# Designing an antibody Fv against a Chryseobacterium OmpA-like domain-containing protein

Target, an OmpA-like domain-containing protein from Chryseobacterium: MKVKDTFSLPDVNFIGGRHVWLPSGNSNLLRLLKILKENPSLEVELQGHICCDYDNFDGEDADLGTFNLSWTRANAIKEFLLKQGIESTRIKVSGLGHLNPVIYPEITESDRMKNRRVELVLLNK

Starting Fv, numbered sequentially along each chain: VH: QVQLQQSGPELVRPGVSVKISCKGSGYTFTDYNIHWVKQSHAKSLEWIGVFLLKQDYINYNQKFKGRATMTVDKSSSTAYMELARLTSEDSAIYYCARGLDPLIGYLGMAYWGQGTSVTVSS VL: DIVLTQSPASLAVSLGQRATISCRASESLETIGINRLNWFQQKPGQPPKLLISAASTLASGVPARFIGSGSGTDFSLNIHPVEEDDTAMYFCQQARRRQRTFGGGTKLEIK

Predicted structure:
């Protein structure tokens, strides 16, 4: 992997309107955790994304009642990593709203699920 | 102790702008959201919008979009709200208010500034 | 926008009795099991003060004689026993939608 390369976190997709990821993402989040533990100097940025809601930059987080859902998705993964002992300074979070869909237009629920994602950017090695 | 200190009263002519400041102290300014609320003649309250400081993102009430501009200066822990093209209908008390919770957005606004009176007279 | 209708517009209550203030929403305020309705008190010349979050959760430092209840579209604030210090305006406020809105207010006087 190269610095500033962007990678989707494999199978880490979210329930619509929520920052709760689907169980299919659990093993890949554990793999990310292992990589971060084995590479103590590695710093990453987590970039959150939403589907839908094209009238606004970002969507509602239904649990929190805020309108920064892409950010709260990325933050949920950060909080998981922090609870596992990763230093906060190694993880930056940003919310990109619906600006960068991987599938557009979204025709099926599968299409929408693919856009409800977090991507990883390597900040150093 | 959490405090929000607002700028003083404004007496202005129609058609000009006013910029109100709100300085936060006693807490980590960038951890919480700042709301702006209008109150006309101690009556109904109108929500102007919220600045999400962690995201540097703003949600405006559509009624005020294009006239209200919310900004922050993180180094001085100060939020600003500028309202343009004032009319007599804008004569009101304007409040800044901090959200109760740094993350949960539906729990209300727990800490309020003292209010800034704006009077628009011809 | 969600319209919040408060009733009554004003009421006078004897010291020590119960005051009941109603707030009705034009659509349900419930999502993910939480009713997103807050209550504020405003005394003359002061900013609003948060009393109740999420329909029924008492804010820090607020006396237990303030009780919020209701769900969906119908909410109430009960004050019992009413004390001299409770003379104020009371507002409900919804946080269900992006566009936050307030009720028109209820004036409480102690007679």
């Amino acid at each position: 992997m190269k610095v500033k390369d962007t990678f989707s976190l494999p199978d880490v997709n979210f329930i619509g309107g929520r920052h709760v990821w689907l169980p299919s993402g659990n093993s890949n989040l554990l793999r990310l955790l292992k990589i971060l533990k084995e590479n103590p100097s590695l710093e990453v940025e987590l970039q959150g994304h939403i589907c839908c809601d094209y009238d606004n930059f970002d969507g509602e987080d239904a649990d929190l009642g805020t309108f920064n859902l892409s950010w709260t998705r990325a933050n949920a993964i950060k909080e998981f990593l922090l609870k596992q002992g990763i230093e906060s300074t190694r993880i930056k979070v940003s919310g990109l709203g619906h600006l960068n869909p991987v599938i557009y237009p979204e025709i099926t629920e599968s299409d929408r699920m693919k856009n409800r994602r977090v991507e990883l950017v390597l900040l150093n090695k | 102790q959490v405090q929000l200190q607002q700028s003083g009263p404004e007496l202005v002519r129609p058609g000009v702008s006013v910029k109100i400041s709100c300085k936060g102290s006693g807490y980590t300014f960038t951890d919480y959201n700042i709301h702006w609320v209008k109150q006309s003649h101690a009556k109904s309250l109108e929500w102007i919008g919220v600045f999400l400081l962690k995201q540097d993102y703003i949600n405006y009430n559509q009624k005020f979009k294009g006239r209200a501009t919310m900004t922050v200066d993180k180094s001085s822990s100060t939020a600003y709200m500028e309202l343009a093209r004032l009319t007599s209908e804008d004569s009101a008390i304007y409040y800044c208010a901090r959200g109760l919770d740094p993350l949960i957005g539906y729990l209300g606004m727990a800490y309020w500034g003292q209010g800034t009176s704006v009077t628009v007279s011809s | 926008d969600i319209v919040l209708t408060q009733s009554p517009a004003s009421l006078a209550v004897s010291l020590g009795q119960r005051a009941t203030i109603s707030c009705r929403a034009s659509e349900s305020l419930e999502t993910i099991g939480i009713n997103r309705l807050n209550w504020f008190q405003q005394k003359p010349g002061q900013p609003p003060k948060l009393l109740i979050s999420a329909a029924s959760t008492l804010a820090s430092g607020v006396p237990a004689r303030f009780i919020g209840s209701g769900s969906g579209t119908d909410f109430s604030l009960n004050i019992h026993p009413v004390e001299e210090d409770d003379t104020a305006m009371y507002f409900c406020q919804q946080a269900r939608r992006r566009q936050r809105t307030f009720g028109g207010g209820t004036k409480l006087e102690i007679k």

Every verdict on binding, like every structure here, comes from prediction rather than measurement.

## Heavy-chain tyrosine 106 to arginine, light-chain arginine 96 to leucine

Problem: What follows when CDR-H3 gains a charge and CDR-L3 loses one?

Solution: The variant scores far below the start, which remains the running best. Tyr106 lay against target Leu64, and Arg96 formed a salt bridge with target Glu60, which leucine cannot do. No reliable pose emerges, and neither mutation can be blamed alone.

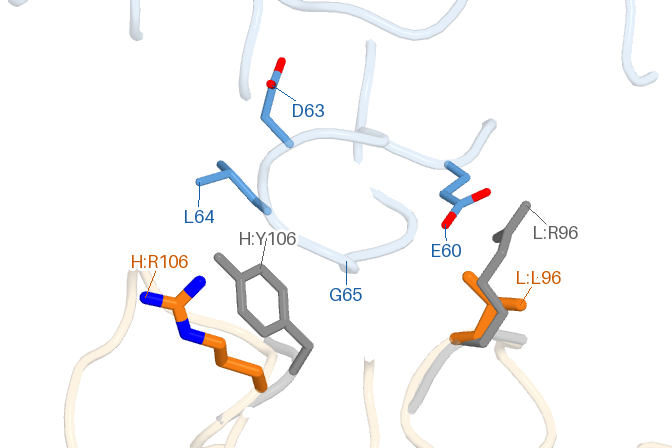
Heavy-chain Arg106 and light-chain Leu96 overlaid on the earlier pose near target Glu60 and Leu64, with old side chains gray, new ones orange and target residues blue. Only one of the repeated predictions is pictured each time, with dashes for its possible hydrogen bonds; the text counts only contacts that most of the models share.

## Heavy-chain asparagine 59 to arginine

Problem: Does a longer, charged side chain help in CDR-H2?

Solution: It is predicted to impair binding and is dropped. Asn59 grazed target Phe67, whereas Arg59 hydrogen-bonds to target Asn56. That added bond leaves the decline unexplained.

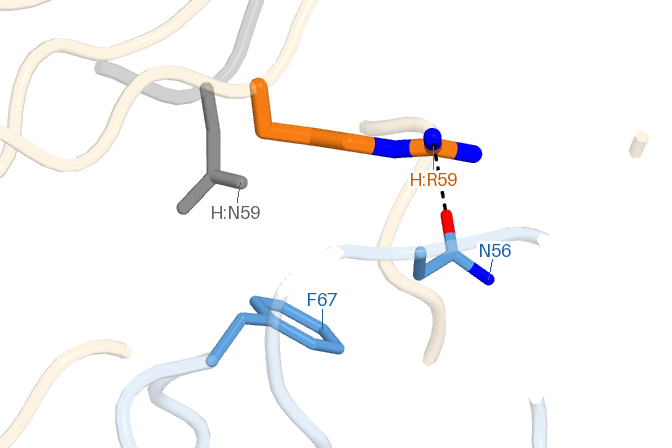
Heavy-chain asparagine 59 to arginine, beside target Asn56 and Phe67.

## Light-chain isoleucine 32 to threonine, arginine 36 to leucine

Problem: How does this CDR-L1 pair fare?

Solution: The modelled interaction gets much weaker, so both are discarded. Ile32 rested against target Arg18 and Ala62, while Arg36 hydrogen-bonded to that alanine's backbone. Leucine's side chain cannot make this bond, a possible cause, though the variant's pose is uncertain.

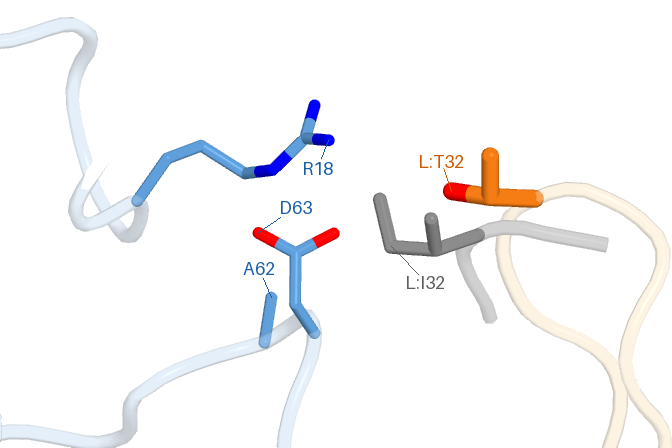
Light-chain isoleucine 32 to threonine, overlaid on the earlier pose near target Arg18 and Ala62.

## Heavy-chain glutamine 55 to glycine

Problem: What does removing this CDR-H2 side chain do?

Solution: The variant outperforms the start in silico and becomes the running best. Gln55 leaned on target Asn68 and Trp71; Gly55 only brushes the tryptophan. Since contact shrinks, the benefit may come from glycine's backbone freedom.

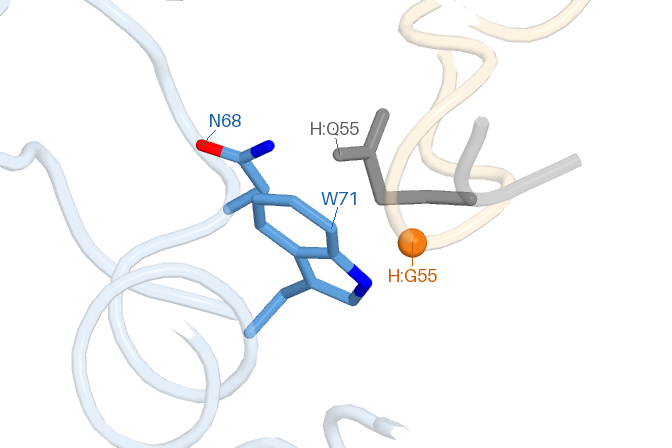
Heavy-chain glutamine 55 to glycine, beside target Asn68 and Trp71.

## Heavy-chain leucine 107 to serine

Problem: Does a small polar residue suit this CDR-H3 position?

Solution: Predicted binding hardly changes, and leucine stays. Neither residue contacts the target consistently, which probably explains the indifference.

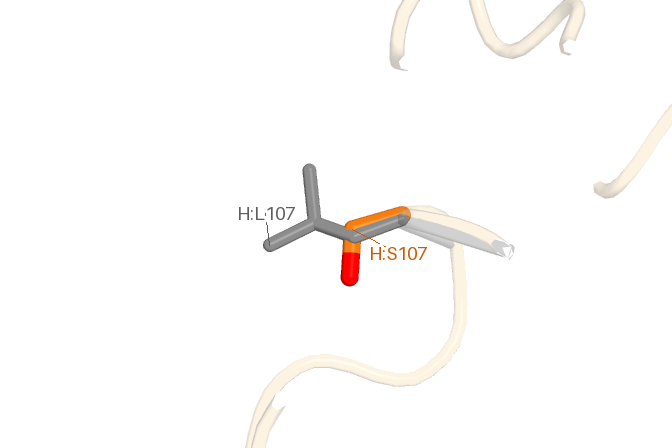
Heavy-chain leucine 107 to serine, with no target residue nearby.

## Heavy-chain lysine 54 to proline

Problem: What happens when CDR-H2 receives a rigid ring?

Solution: The variant scores about level with the running best and is set aside. Both residues meet target Trp71, though proline loses a backbone hydrogen bond to target Asn68. That bond and the charge appear dispensable.

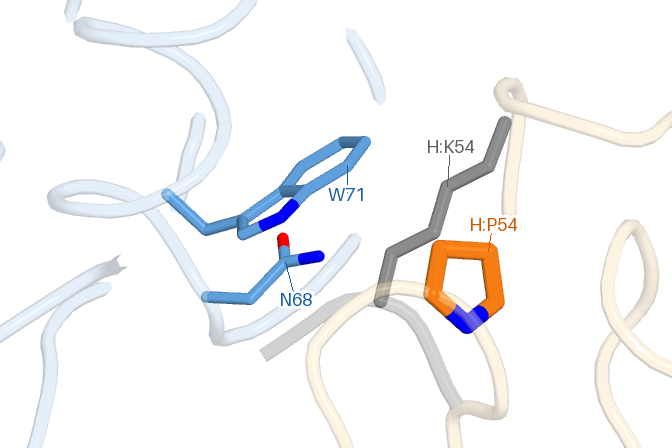
Heavy-chain lysine 54 to proline, beside target Asn68 and Trp71.

## Light-chain threonine 31 to lysine, isoleucine 32 to valine

Problem: What comes of lengthening one CDR-L1 residue and trimming its neighbor?

Solution: The pair is expected to enhance affinity and is carried forward. Thr31 had no lasting contact, but Lys31 reaches target Ala62. Val32 keeps target Ala62 and leaves Arg18, while heavy-chain Leu52 loses target Phe67. Lysine may complement this acidic target loop, but its effect is not isolated.

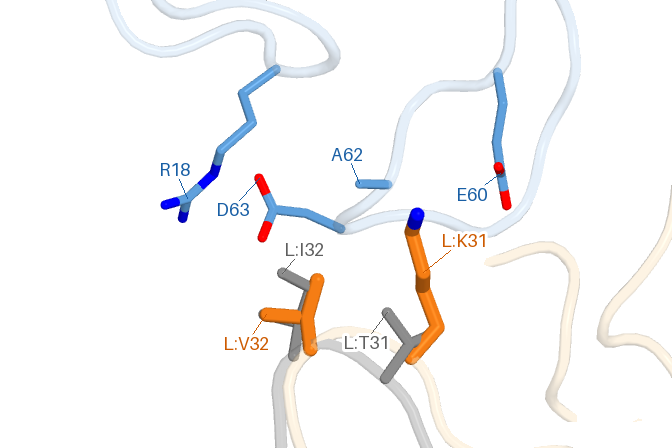
The new light-chain Lys31 and Val32, near target Arg18, Glu60 and Ala62.

## Heavy-chain leucine 103 to tryptophan, light-chain arginine 98 to glycine

Problem: What if CDR-H3 gains bulk while CDR-L3 sheds it?

Solution: The variant underperforms badly in silico and is rejected. Trp103 retains target Leu64 and adds Trp71. Arg98 salt-bridged target Asp53, hydrogen-bonded to the Asp58 backbone and lay against Asn56 and Phe67; glycine merely skims Phe67.

Elsewhere, target Glu60 trades light-chain Arg96 for Lys31 and Arg36, light-chain Arg100 loses its bond to target Gly65, and heavy-chain Leu52 regains target Phe67. Disrupting CDR-L3's polar network plausibly outweighs the gains, though either mutation could contribute.

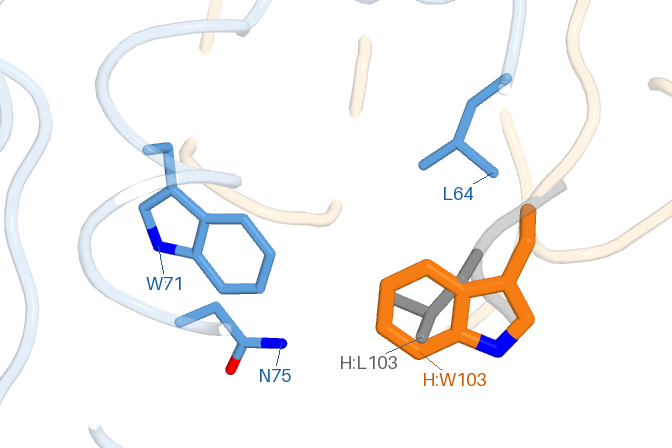
Heavy-chain leucine 103 to tryptophan, beside target Leu64 and Trp71.

## Heavy-chain isoleucine 104 to tryptophan, light-chain arginine 36 to tyrosine

Problem: Do aromatics suit these CDR-H3 and CDR-L1 sites?

Solution: They are expected to reduce affinity sharply, and neither is kept. Ile104 only grazed target Leu64, while Arg36 bonded to target Ala62's backbone. Without a dependable pose, crowding and loss of that bond both remain guesses.

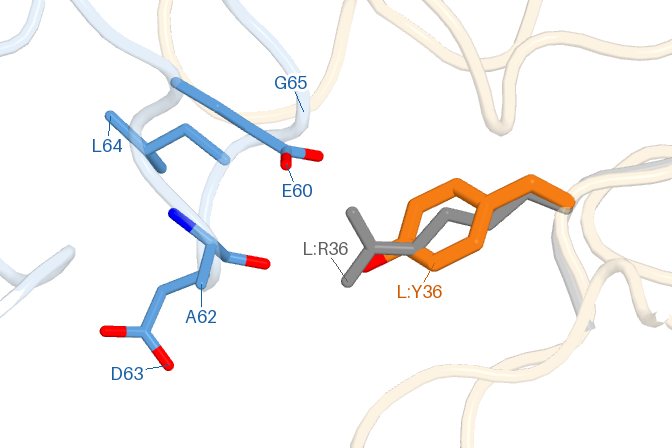
Light-chain arginine 36 to tyrosine, overlaid on the earlier pose near target Glu60, Ala62 and Leu64.

## Heavy-chain tyrosine 57 to threonine

Problem: How does a smaller hydroxyl-bearing residue fare in CDR-H2?

Solution: The modelled interaction gets stronger, making this the running best. Tyr57 contacted target Phe57, Asp58 and Phe67. Thr57 instead meets target Asn68, and heavy-chain Asn59 gains a hydrogen bond to target Phe67's backbone. Removing the ring may let the loop settle more snugly.

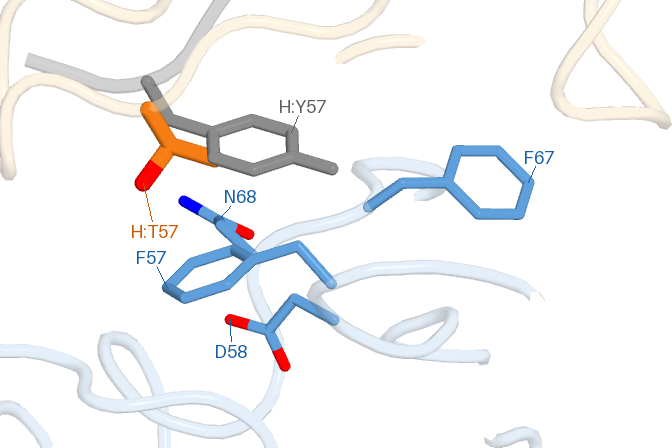
Heavy-chain tyrosine 57 to threonine, among target Phe57, Asp58, Phe67 and Asn68.

## Heavy-chain glycine 105 to histidine

Problem: What does adding a side chain here in CDR-H3 do?

Solution: It is predicted to impair binding severely, so glycine stays. The backbone hydrogen bond with target Leu64 survives and His105 reaches target Thr66, but heavy-chain Leu103 loses target Trp71. The loop's shape may depend on glycine's small size or flexibility.

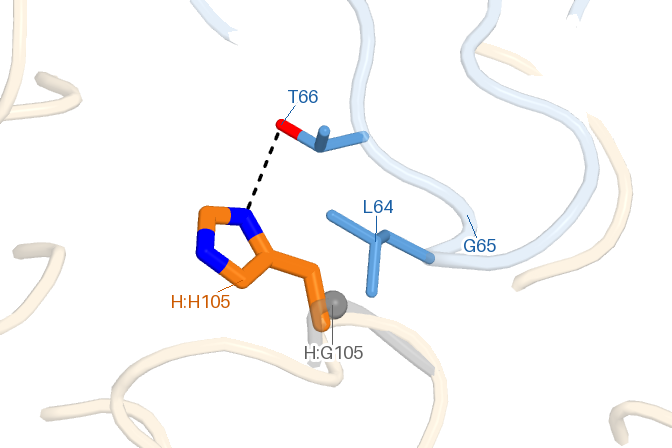
Heavy-chain glycine 105 to histidine, beside target Leu64, Gly65 and Thr66.

## Heavy-chain leucine 52 to valine

Problem: Does shortening this hydrophobic CDR-H2 residue matter?

Solution: The variant roughly ties in silico, and leucine is retained. Val52 keeps target Asn68 and adds Phe67. Nearby heavy-chain contacts with both residues reshuffle, and light-chain Arg96 loses its salt bridge, so gains and losses may cancel.

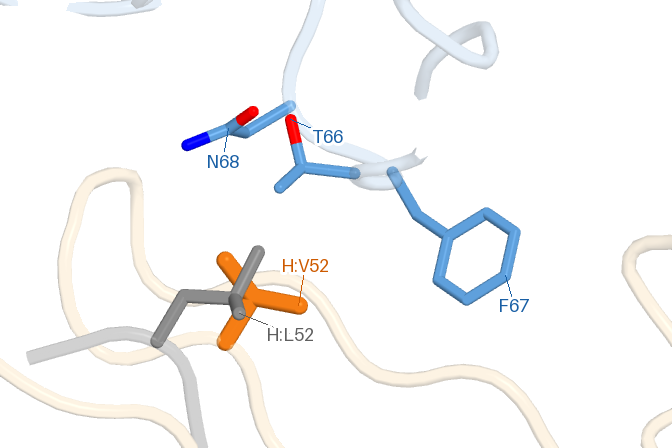
Heavy-chain leucine 52 to valine, beside target Phe67 and Asn68.

## Light-chain arginine 98 to glycine, arginine 100 to isoleucine

Problem: How does CDR-L3 respond to shedding two charges?

Solution: The variant scores below the running best and is dropped. Gly98 again retains only a faint touch on target Phe67, and Ile100 lacks arginine's bond to target Gly65's backbone. Light-chain Arg96's salt bridge also disappears, and CDR-H2 contacts shift. The acidic target loop seems to favor positively charged hydrogen-bond donors.

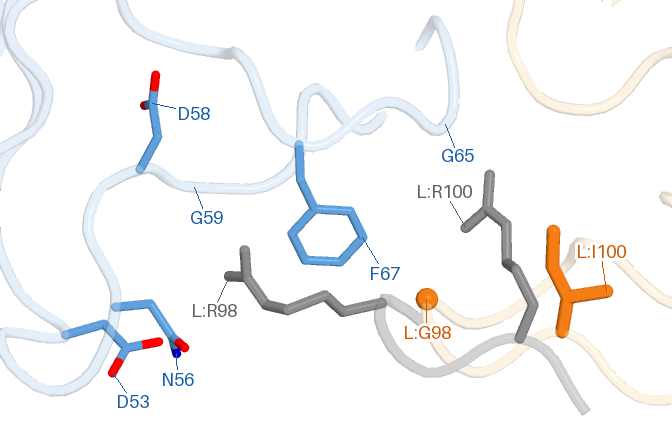
The new light-chain Gly98 and Ile100, near target Asp53, Asp58, Gly65 and Phe67.

## Heavy-chain leucine 52 to phenylalanine, threonine 57 to tyrosine

Problem: What do two aromatic rings bring to CDR-H2?

Solution: The modelled interaction becomes far weaker, and neither is adopted. Phe52 exchanges target Asn68 for Thr66 and Phe67, Tyr57 keeps target Asn68 and adds Phe57, and heavy-chain Asn59 loses its hydrogen bond. The combined bulk may hinder a close fit.

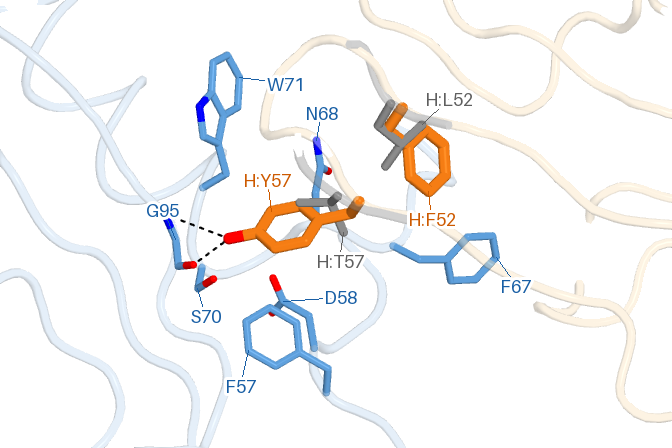
The new heavy-chain Phe52 and Tyr57, near target Phe57, Phe67 and Asn68.

## What this target wants from a binder

The best design combines heavy-chain Gly55 and Thr57 with light-chain Lys31 and Val32. It is predicted to bind far better than the start, with a confidently modelled interface.

Its sequence: VH: QVQLQQSGPELVRPGVSVKISCKGSGYTFTDYNIHWVKQSHAKSLEWIGVFLLKGDTINYNQKFKGRATMTVDKSSSTAYMELARLTSEDSAIYYCARGLDPLIGYLGMAYWGQGTSVTVSS VL: DIVLTQSPASLAVSLGQRATISCRASESLEKVGINRLNWFQQKPGQPPKLLISAASTLASGVPARFIGSGSGTDFSLNIHPVEEDDTAMYFCQQARRRQRTFGGGTKLEIK

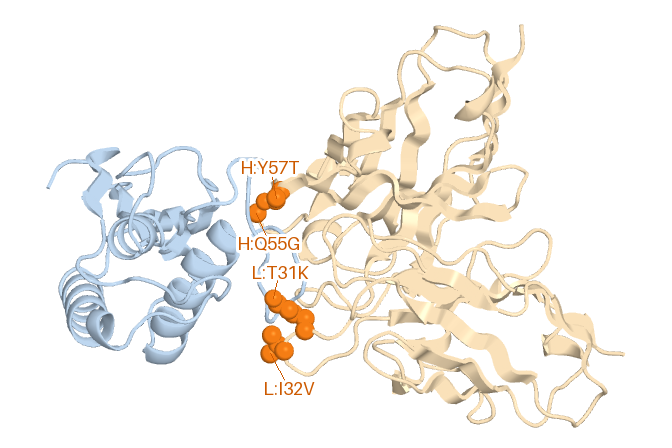
The final complex, with target pale blue, binder pale orange and mutated side chains as orange spheres.

The predictions favor light-chain arginines along the target's acidic loop: Arg96 and Arg98 for salt bridges to target Glu60 and Asp53, and Arg36 and Arg100 for bonds to the target backbone at Ala62 and Gly65. Light-chain Lys31 and Val32 together suit target Ala62.

On the heavy chain, they favor Gly105 and aromatic Tyr106 at target Leu64, aliphatic surfaces from Lys54 and Leu103 against target Trp71, and a compact CDR-H2 near target Phe67 and Asn68: leucine or valine at 52, Gly55, Thr57 and Asn59.

They discourage heavy-chain His105, Arg59 and paired aromatics at 52 and 57. Every variant replacing one of those light-chain arginines also underperforms in silico, although always alongside a second mutation.